Mutations in a minibinder against a Cytophagales nucleotidyltransferase family protein

The binder covers an exposed strand edge and the neighbouring helices and loops of its target, a nucleotidyltransferase family protein from Cytophagales. All structures and binding effects described here are predicted by computation, and none is measured in the laboratory.

Target sequence, possibly one domain of the protein: MTESANETLLQLCRLLHKHAVEYLIVGGAAVAIYGHYRMSMLPSGELSDKYDFDFWYNPSYANYYRLLEALEEFGINVDSYRNEQSPNPKKSFFKHSFEDFMVDFLPEILGLGRFNDAFRRKTVSRLDGFDIYTVALADLILSKQATNRGKDQEDIAVLQKLNQRSNPDS

Starting binder, 81 residues: MKLSAAEILSLALEEDEDPNDFAERRGISVTVSKDERFELARSLSDEGGLVIYRVDDDNNELVIFVQLGDRSKRAIFTLER

Co-folded model of the target and the binder:
């Protein structure tokens, strides 16, 4: 079933764009965008577990509420969060499960510094009539190196090869 | 009696009770490991709600919020170092 998950992901990204949510795709979804090593979502969608779509979001108050607005339009109840006094976006991790996949919105990424710096380096892709934003390839590698898990090593190797072809200087 | 953070929150949601009051009333203390915080958030999100969690490193606390339909609960658990 990858088509239904792809359609839902497209709809989510469209709403993030509509609401001007500042974000960067990271993690496994970003690896899939840059390389095909873990690319199972487009042709078949076969993963060992649910698909994980990780978004690093700008943890400003303004963007936090724009994210809540986008999630609400998507159909997720956010009332208690919207009414919370004095939330702390810089420490707020979002998780929501759909039938076939999960989304995470993360306020920070291990190994990477401030969101705004990474956002200036972003990779922009055109998807179905709107832009999507992905962490730069070099930053994705840094984030995988920081977590340094078994699967991360395989991803790092693929990403390093792609980075060498794009930036052949030492 | 030992209950996981997930069991405490789930039971408190069923009883429409504050999770920290639920645990305190029953003499239950729980520490959440780094791995358990992800599983807790995943488990709660699988019930269809939006989960927001916050890590307070200064106090070794995990604050977790769940919104499921009309019901919302907030719990504070100790993080394992």

In the binder's first strand, Val51 and Tyr53 pair backbone to backbone with target Lys95 and Phe93, while Leu50 and Ile52 rest against target Tyr81 and Phe94. The second strand lies by target Asn77, Ser80 and Tyr81, and the third helix meets target Lys50, Lys95 to Ser97, and Met102. Each trial mutates the incumbent, the best binder so far, and is compared with it.

Trial 1. Leu50Tyr is predicted to weaken binding greatly. The first-strand leucine sits among target Leu71, Ile76, Tyr81 and Phe94, whereas the variant cannot be placed reliably. This hydrophobic patch probably accommodates a larger, hydroxyl-bearing ring poorly.

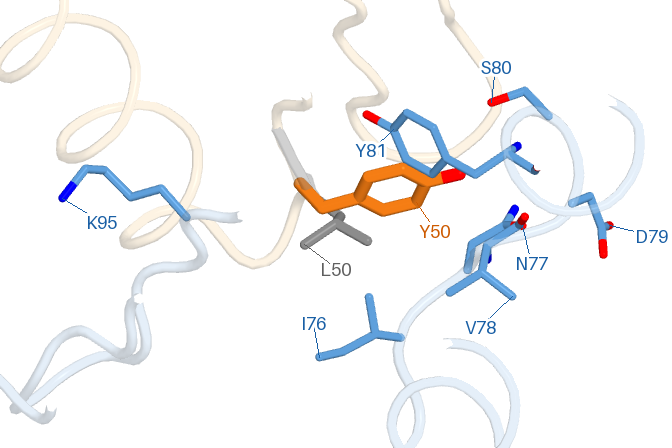
Leu50Tyr is overlaid on the earlier pose, with the old side chain gray, the new one orange and target residues, including Ile76 and Tyr81, blue. Only one of the repeated predictions is pictured each time, with dashes for its possible hydrogen bonds; a bond that most other predictions lack is treated as absent in the text.

Trial 2. With Ala41Glu, computed binding goes down. Alanine in the third helix lies against target Lys95, but glutamate only grazes that lysine despite its opposite charge. Binder Ser45 and Asp46 lose their hydrogen bonds to target Ser97, suggesting that the helix shifts.

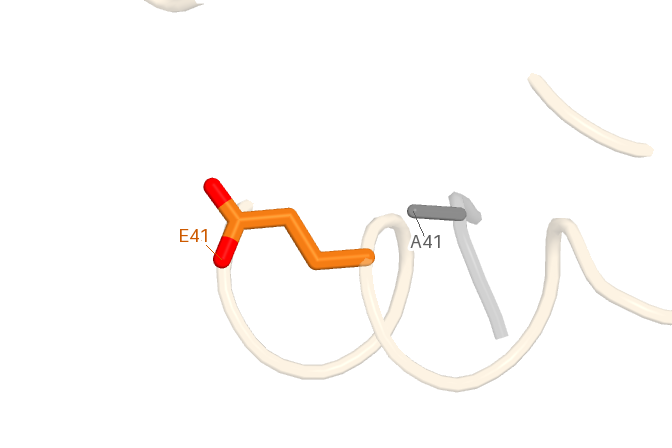
Ala41Glu is shown with the old binder overlaid on the new pose.

Trial 3. Gln67Val is predicted to weaken binding. This second-strand glutamine contacts target Asn77 and Tyr81 and hydrogen-bonds to both the backbone and side chain of target Ser80. The variant's pose is uncertain, but a valine side chain cannot supply such bonds.

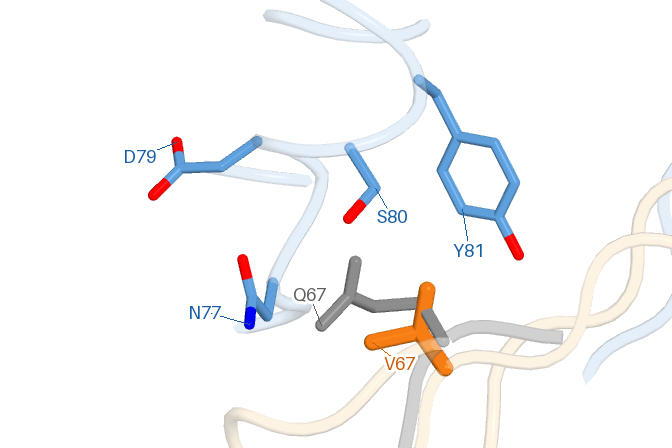
Gln67Val appears beside target Asn77, Ser80 and Tyr81.

Trial 4. Ser45Tyr sends computed binding sharply down. The third-helix serine fits against target Lys95 and His96 and hydrogen-bonds to target Ser97. No dependable pose emerges with tyrosine, which may be too bulky here.

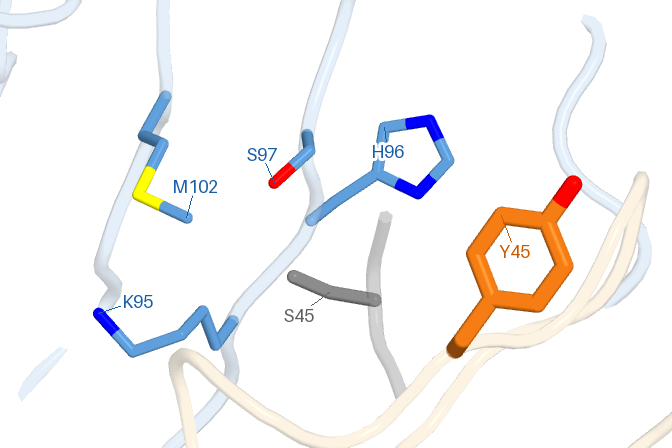
Ser45Tyr is overlaid on the earlier pose near target Lys95, His96 and Ser97.

Trial 5. Val51Met+Ile52Val is predicted to weaken binding greatly. In the incumbent, Val51 pairs with the backbone of target Lys95, and Ile52 contacts target Tyr81, Ser92 and Phe94. The variant has no reliable placement, and the effects of the two mutations cannot be separated.

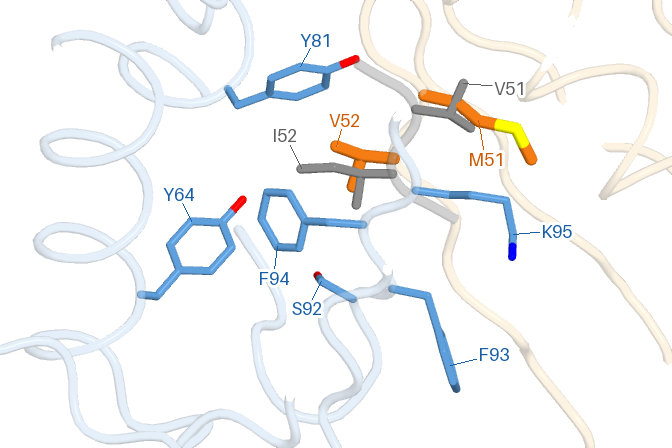
Val51Met+Ile52Val is shown with target Tyr81, Phe94 and Lys95.

Trial 6. With Ile52Met, computed binding goes up, and the variant becomes the incumbent. Methionine keeps the contacts with target Tyr81, Ser92 and Phe94, and its backbone gains a hydrogen bond to that tyrosine. A flexible, unbranched side chain may let the strand settle better, although binder Arg54 loses its bond to target Tyr64.

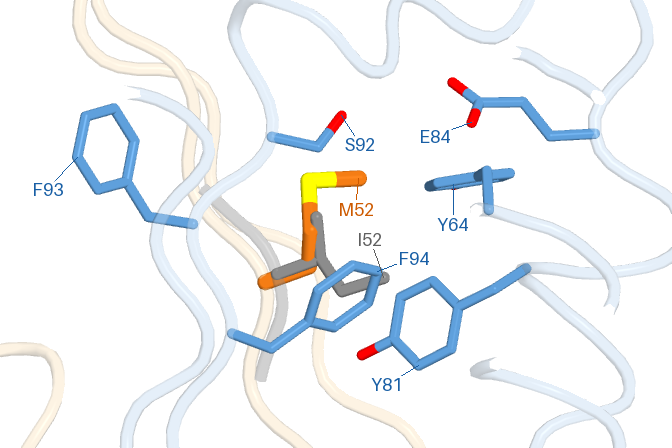
Ile52Met appears among target Tyr81, Ser92 and Phe94.

Trial 7. Ser72Leu is predicted to weaken binding severely. This third-strand serine only brushes target Ser80, yet leucine leaves the pose uncertain. So slight a contact does not explain the loss, though room may be limited.

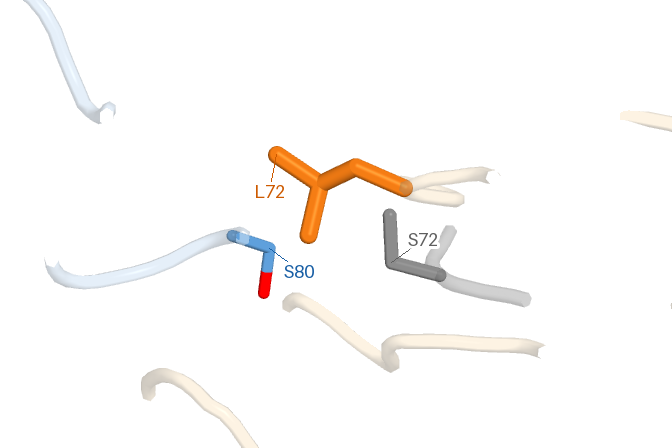
Ser72Leu is overlaid on the earlier pose beside target Ser80.

Trial 8. With Met52Ile+Arg54Gln, computed binding goes far down. Isoleucine loses contact with target Ser92, and neutral glutamine, further along the first strand, gives up arginine's salt bridge to target Glu84 and its contact with target Asn88. Either mutation could contribute.

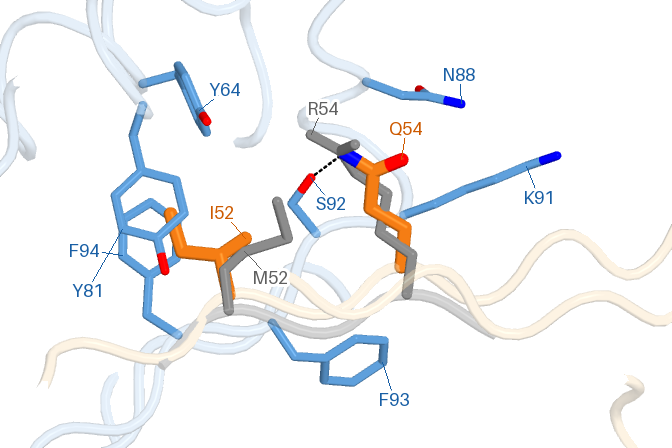
Met52Ile+Arg54Gln is shown with target Tyr81, Asn88, Lys91 and Ser92.

Trial 9. Phe65Arg is predicted to strengthen binding and is carried forward. This second-strand position keeps its packing and backbone hydrogen bond with target Tyr81 but no longer touches target Glu84, so no new salt bridge accounts for the gain. Binder Ser72 now hydrogen-bonds to target Ser80, while binder Gln67 loses its backbone bond to target Tyr81. A small adjustment of the sheet may be responsible.

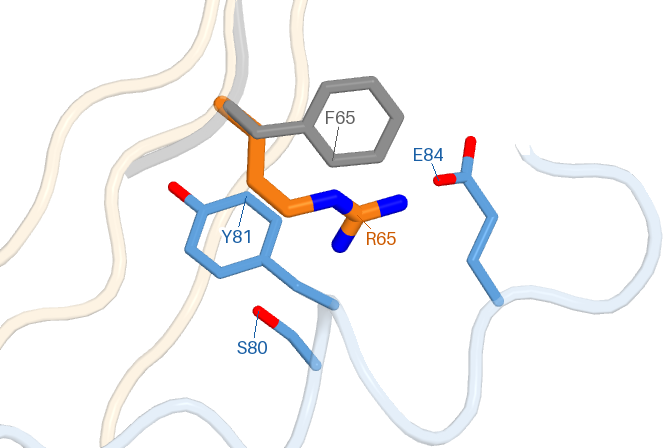
Phe65Arg appears beside target Ser80, Tyr81 and Glu84.

Trial 10. With Ser45Ala+Leu68Lys, computed binding goes up, and both mutations enter the incumbent. Alanine keeps the contact with target Lys95 but gives up those with target His96 and Ser97. Binder Arg42 gains a salt bridge to target Asp52 and a hydrogen bond to the backbone of target Lys50, and binder Asp46 reaches target Met102, suggesting a reseated helix. Second-strand position 68 has no lasting target contact before or after, but neither mutation can be credited alone.

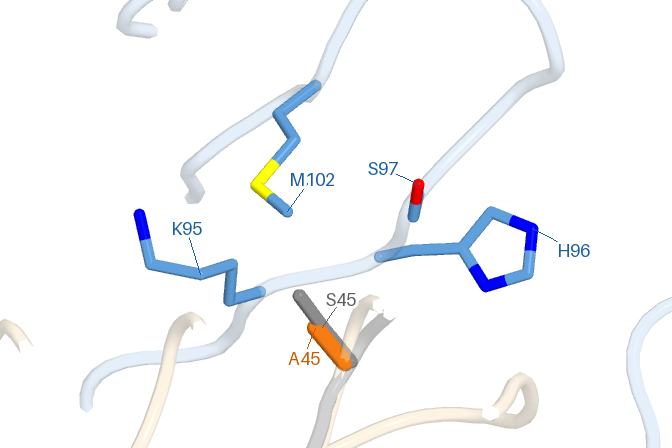
Ser45Ala is shown with target Lys95, His96, Ser97 and Met102.

Trial 11. Arg65Ile leaves computed binding essentially unchanged, so arginine stays. Isoleucine loses contact with target Ser80 but retains the packing and backbone hydrogen bond with target Tyr81. Positive charge therefore seems dispensable here.

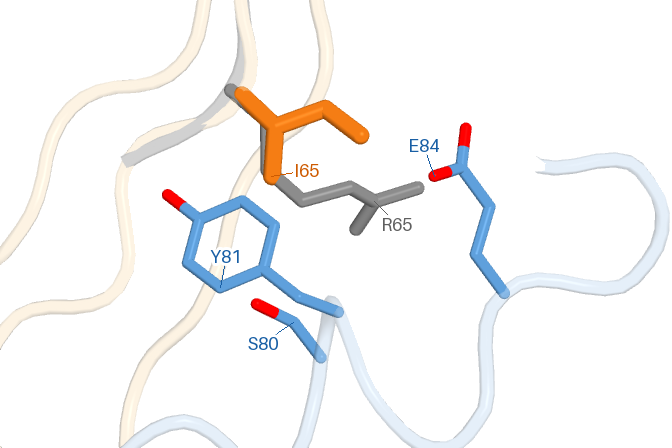
Arg65Ile appears beside target Ser80, Tyr81 and Glu84.

Trial 12. Val51Ala+Tyr53Trp is predicted to weaken binding greatly. Backbone pairing with target Lys95 and Phe93 persists, and tryptophan lies against that phenylalanine as tyrosine does. Binder Arg42 loses its bond to target Lys50, and binder Arg65 its contact with target Ser80, but these changes hardly explain so large a drop.

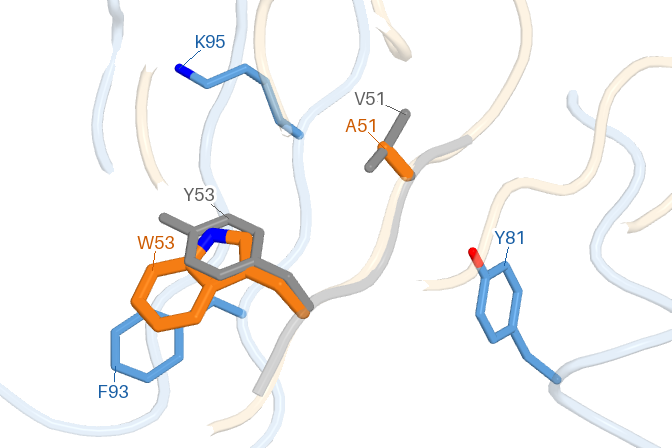
Val51Ala+Tyr53Trp is shown with target Tyr81, Phe93 and Lys95.

Trial 13. With Ala45Leu, computed binding goes down. Leucine reaches beyond target Lys95 to His96, Ser97 and Met102, but binder Arg42 loses its bond to target Lys50, and binder Asp46 and Leu50 part from target Met102 and Leu71, respectively. As with tyrosine, bulk here probably displaces neighbouring interactions.

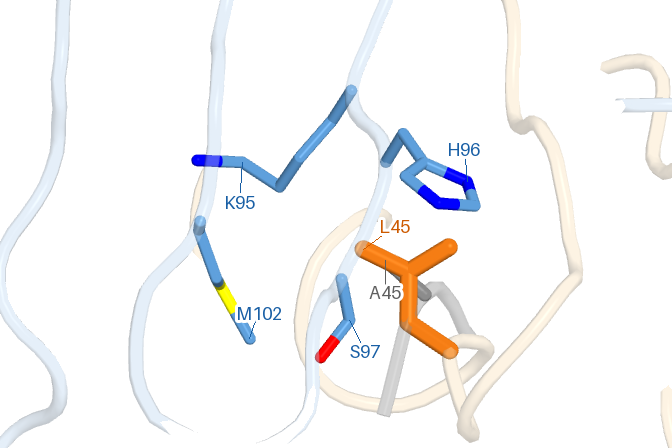
Ala45Leu appears among target Lys95, His96, Ser97 and Met102.

Trial 14. Ala41Thr+Arg42Phe is predicted to weaken binding severely, and the variant has no trustworthy pose. Both original helix residues touch target Lys95. Phenylalanine cannot reproduce arginine's polar links to target Lys50 and Asp52, and branched threonine suits a helix less well than alanine, so both may matter.

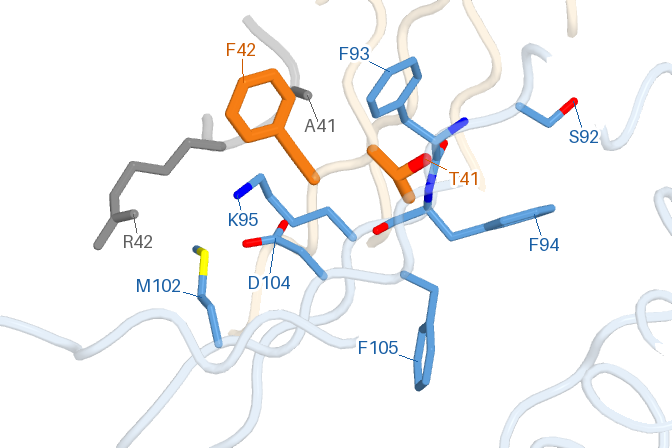
Ala41Thr+Arg42Phe is overlaid on the earlier pose near target Lys95 and Met102.

Trial 15. With Ala45Asp+Leu50Glu, computed binding goes down steeply, and the binder's placement becomes uncertain. Carboxylates replace both the methyl group beside target Lys95 and the leucine in the hydrophobic patch. The cost of burying charge is a likely cause, though neither mutation is isolated.

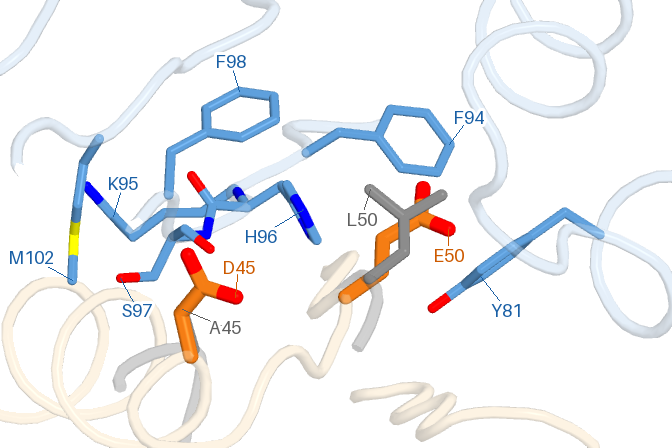
Ala45Asp+Leu50Glu is overlaid on the earlier pose near target Tyr81, Phe94 and Lys95.

Trial 16. Ser72Thr is predicted to weaken binding greatly. Threonine touches target Ser80 without making serine's hydrogen bond, and binder Arg65 loses contact with the same residue. Together with the leucine result, this suggests little tolerance for added bulk.

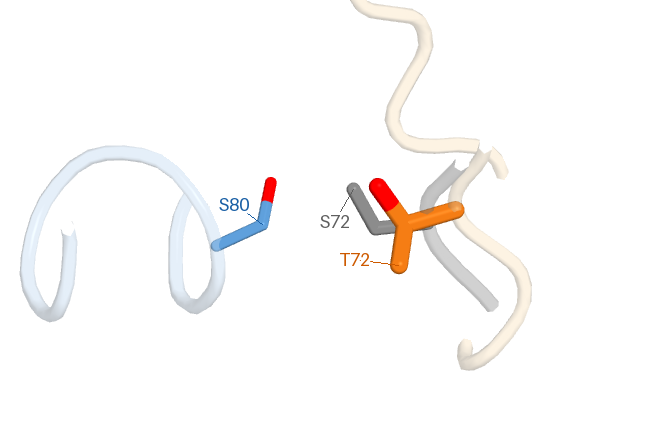
Ser72Thr is shown beside target Ser80.

Trial 17. With Met52Ile, computed binding goes down. Isoleucine makes the same contacts with target Tyr81, Ser92 and Phe94, and binder Arg54 even regains hydrogen bonds to target Tyr64 and Ser92. The contacts do not explain the preference for methionine, but it agrees with trial 6.

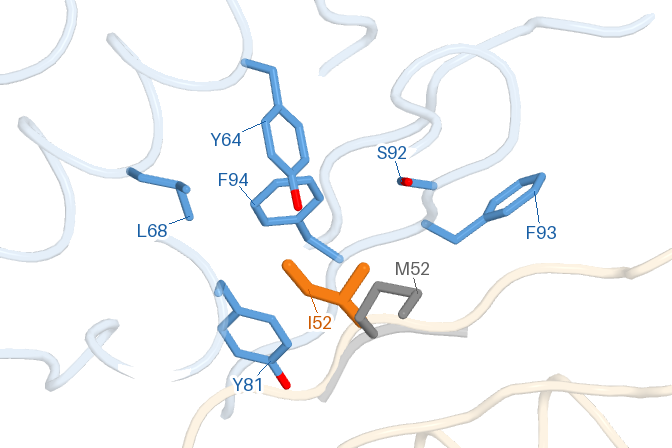
Met52Ile appears among target Tyr64, Tyr81, Ser92 and Phe94.

Trial 18. Leu50Ile leaves predicted binding about level, and the incumbent stands. Isoleucine keeps contact with target Ile76, Tyr81 and Phe94 while exchanging target Leu71 for Val78 and His96. The patch appears to accept either aliphatic shape.

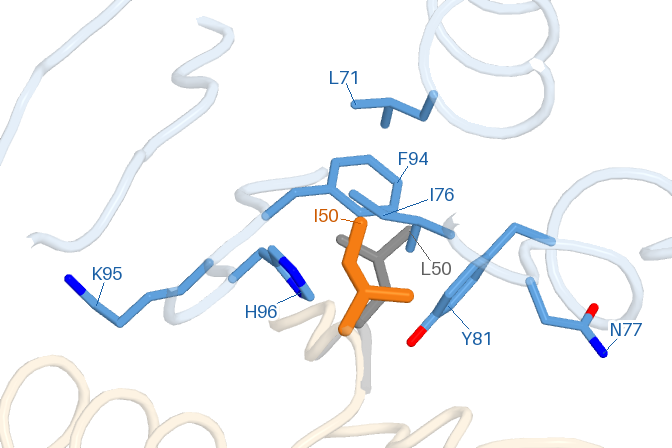
Leu50Ile is shown with target Leu71, Ile76, Tyr81, Phe94 and His96.

The best design is the incumbent from trial 10, carrying Ser45Ala+Ile52Met+Phe65Arg+Leu68Lys. Its predicted binding is far stronger than that of the starting binder, and its interface is modelled with confidence.

Final sequence: MKLSAAEILSLALEEDEDPNDFAERRGISVTVSKDERFELARSLADEGGLVMYRVDDDNNELVIRVQKGDRSKRAIFTLER

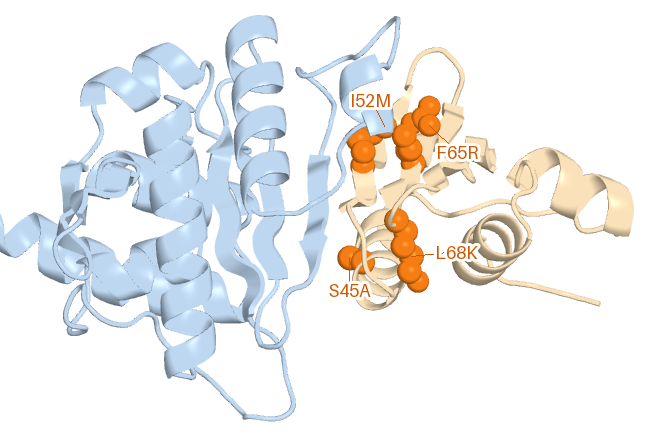
The final complex has the target in pale blue and the binder in pale orange, with side chains that differ from the start as orange spheres.

Against this target, the predictions favor a binder strand that pairs with target Phe93 and Lys95 through Tyr53 and Val51. That strand does best with leucine or isoleucine at position 50 and methionine at 52, facing target Tyr81 and Phe94. Alongside, binder Gln67 and Ser72 supply hydrogen bonds to target Ser80, and binder position 65 accepts arginine or isoleucine against target Tyr81. On the binder's helix, the favored pattern is small residues at 41 and 45, with Arg42 and Asp46 forming salt bridges to target Asp52 and Lys50.

In the binder, the predictions disfavor bulk at 45 or 72, tyrosine at 50, glutamate at 41 and valine at 67. Charge at 50 and replacement of Arg42, Val51, Tyr53 or Arg54 also look unfavorable, although that evidence comes only from paired mutations.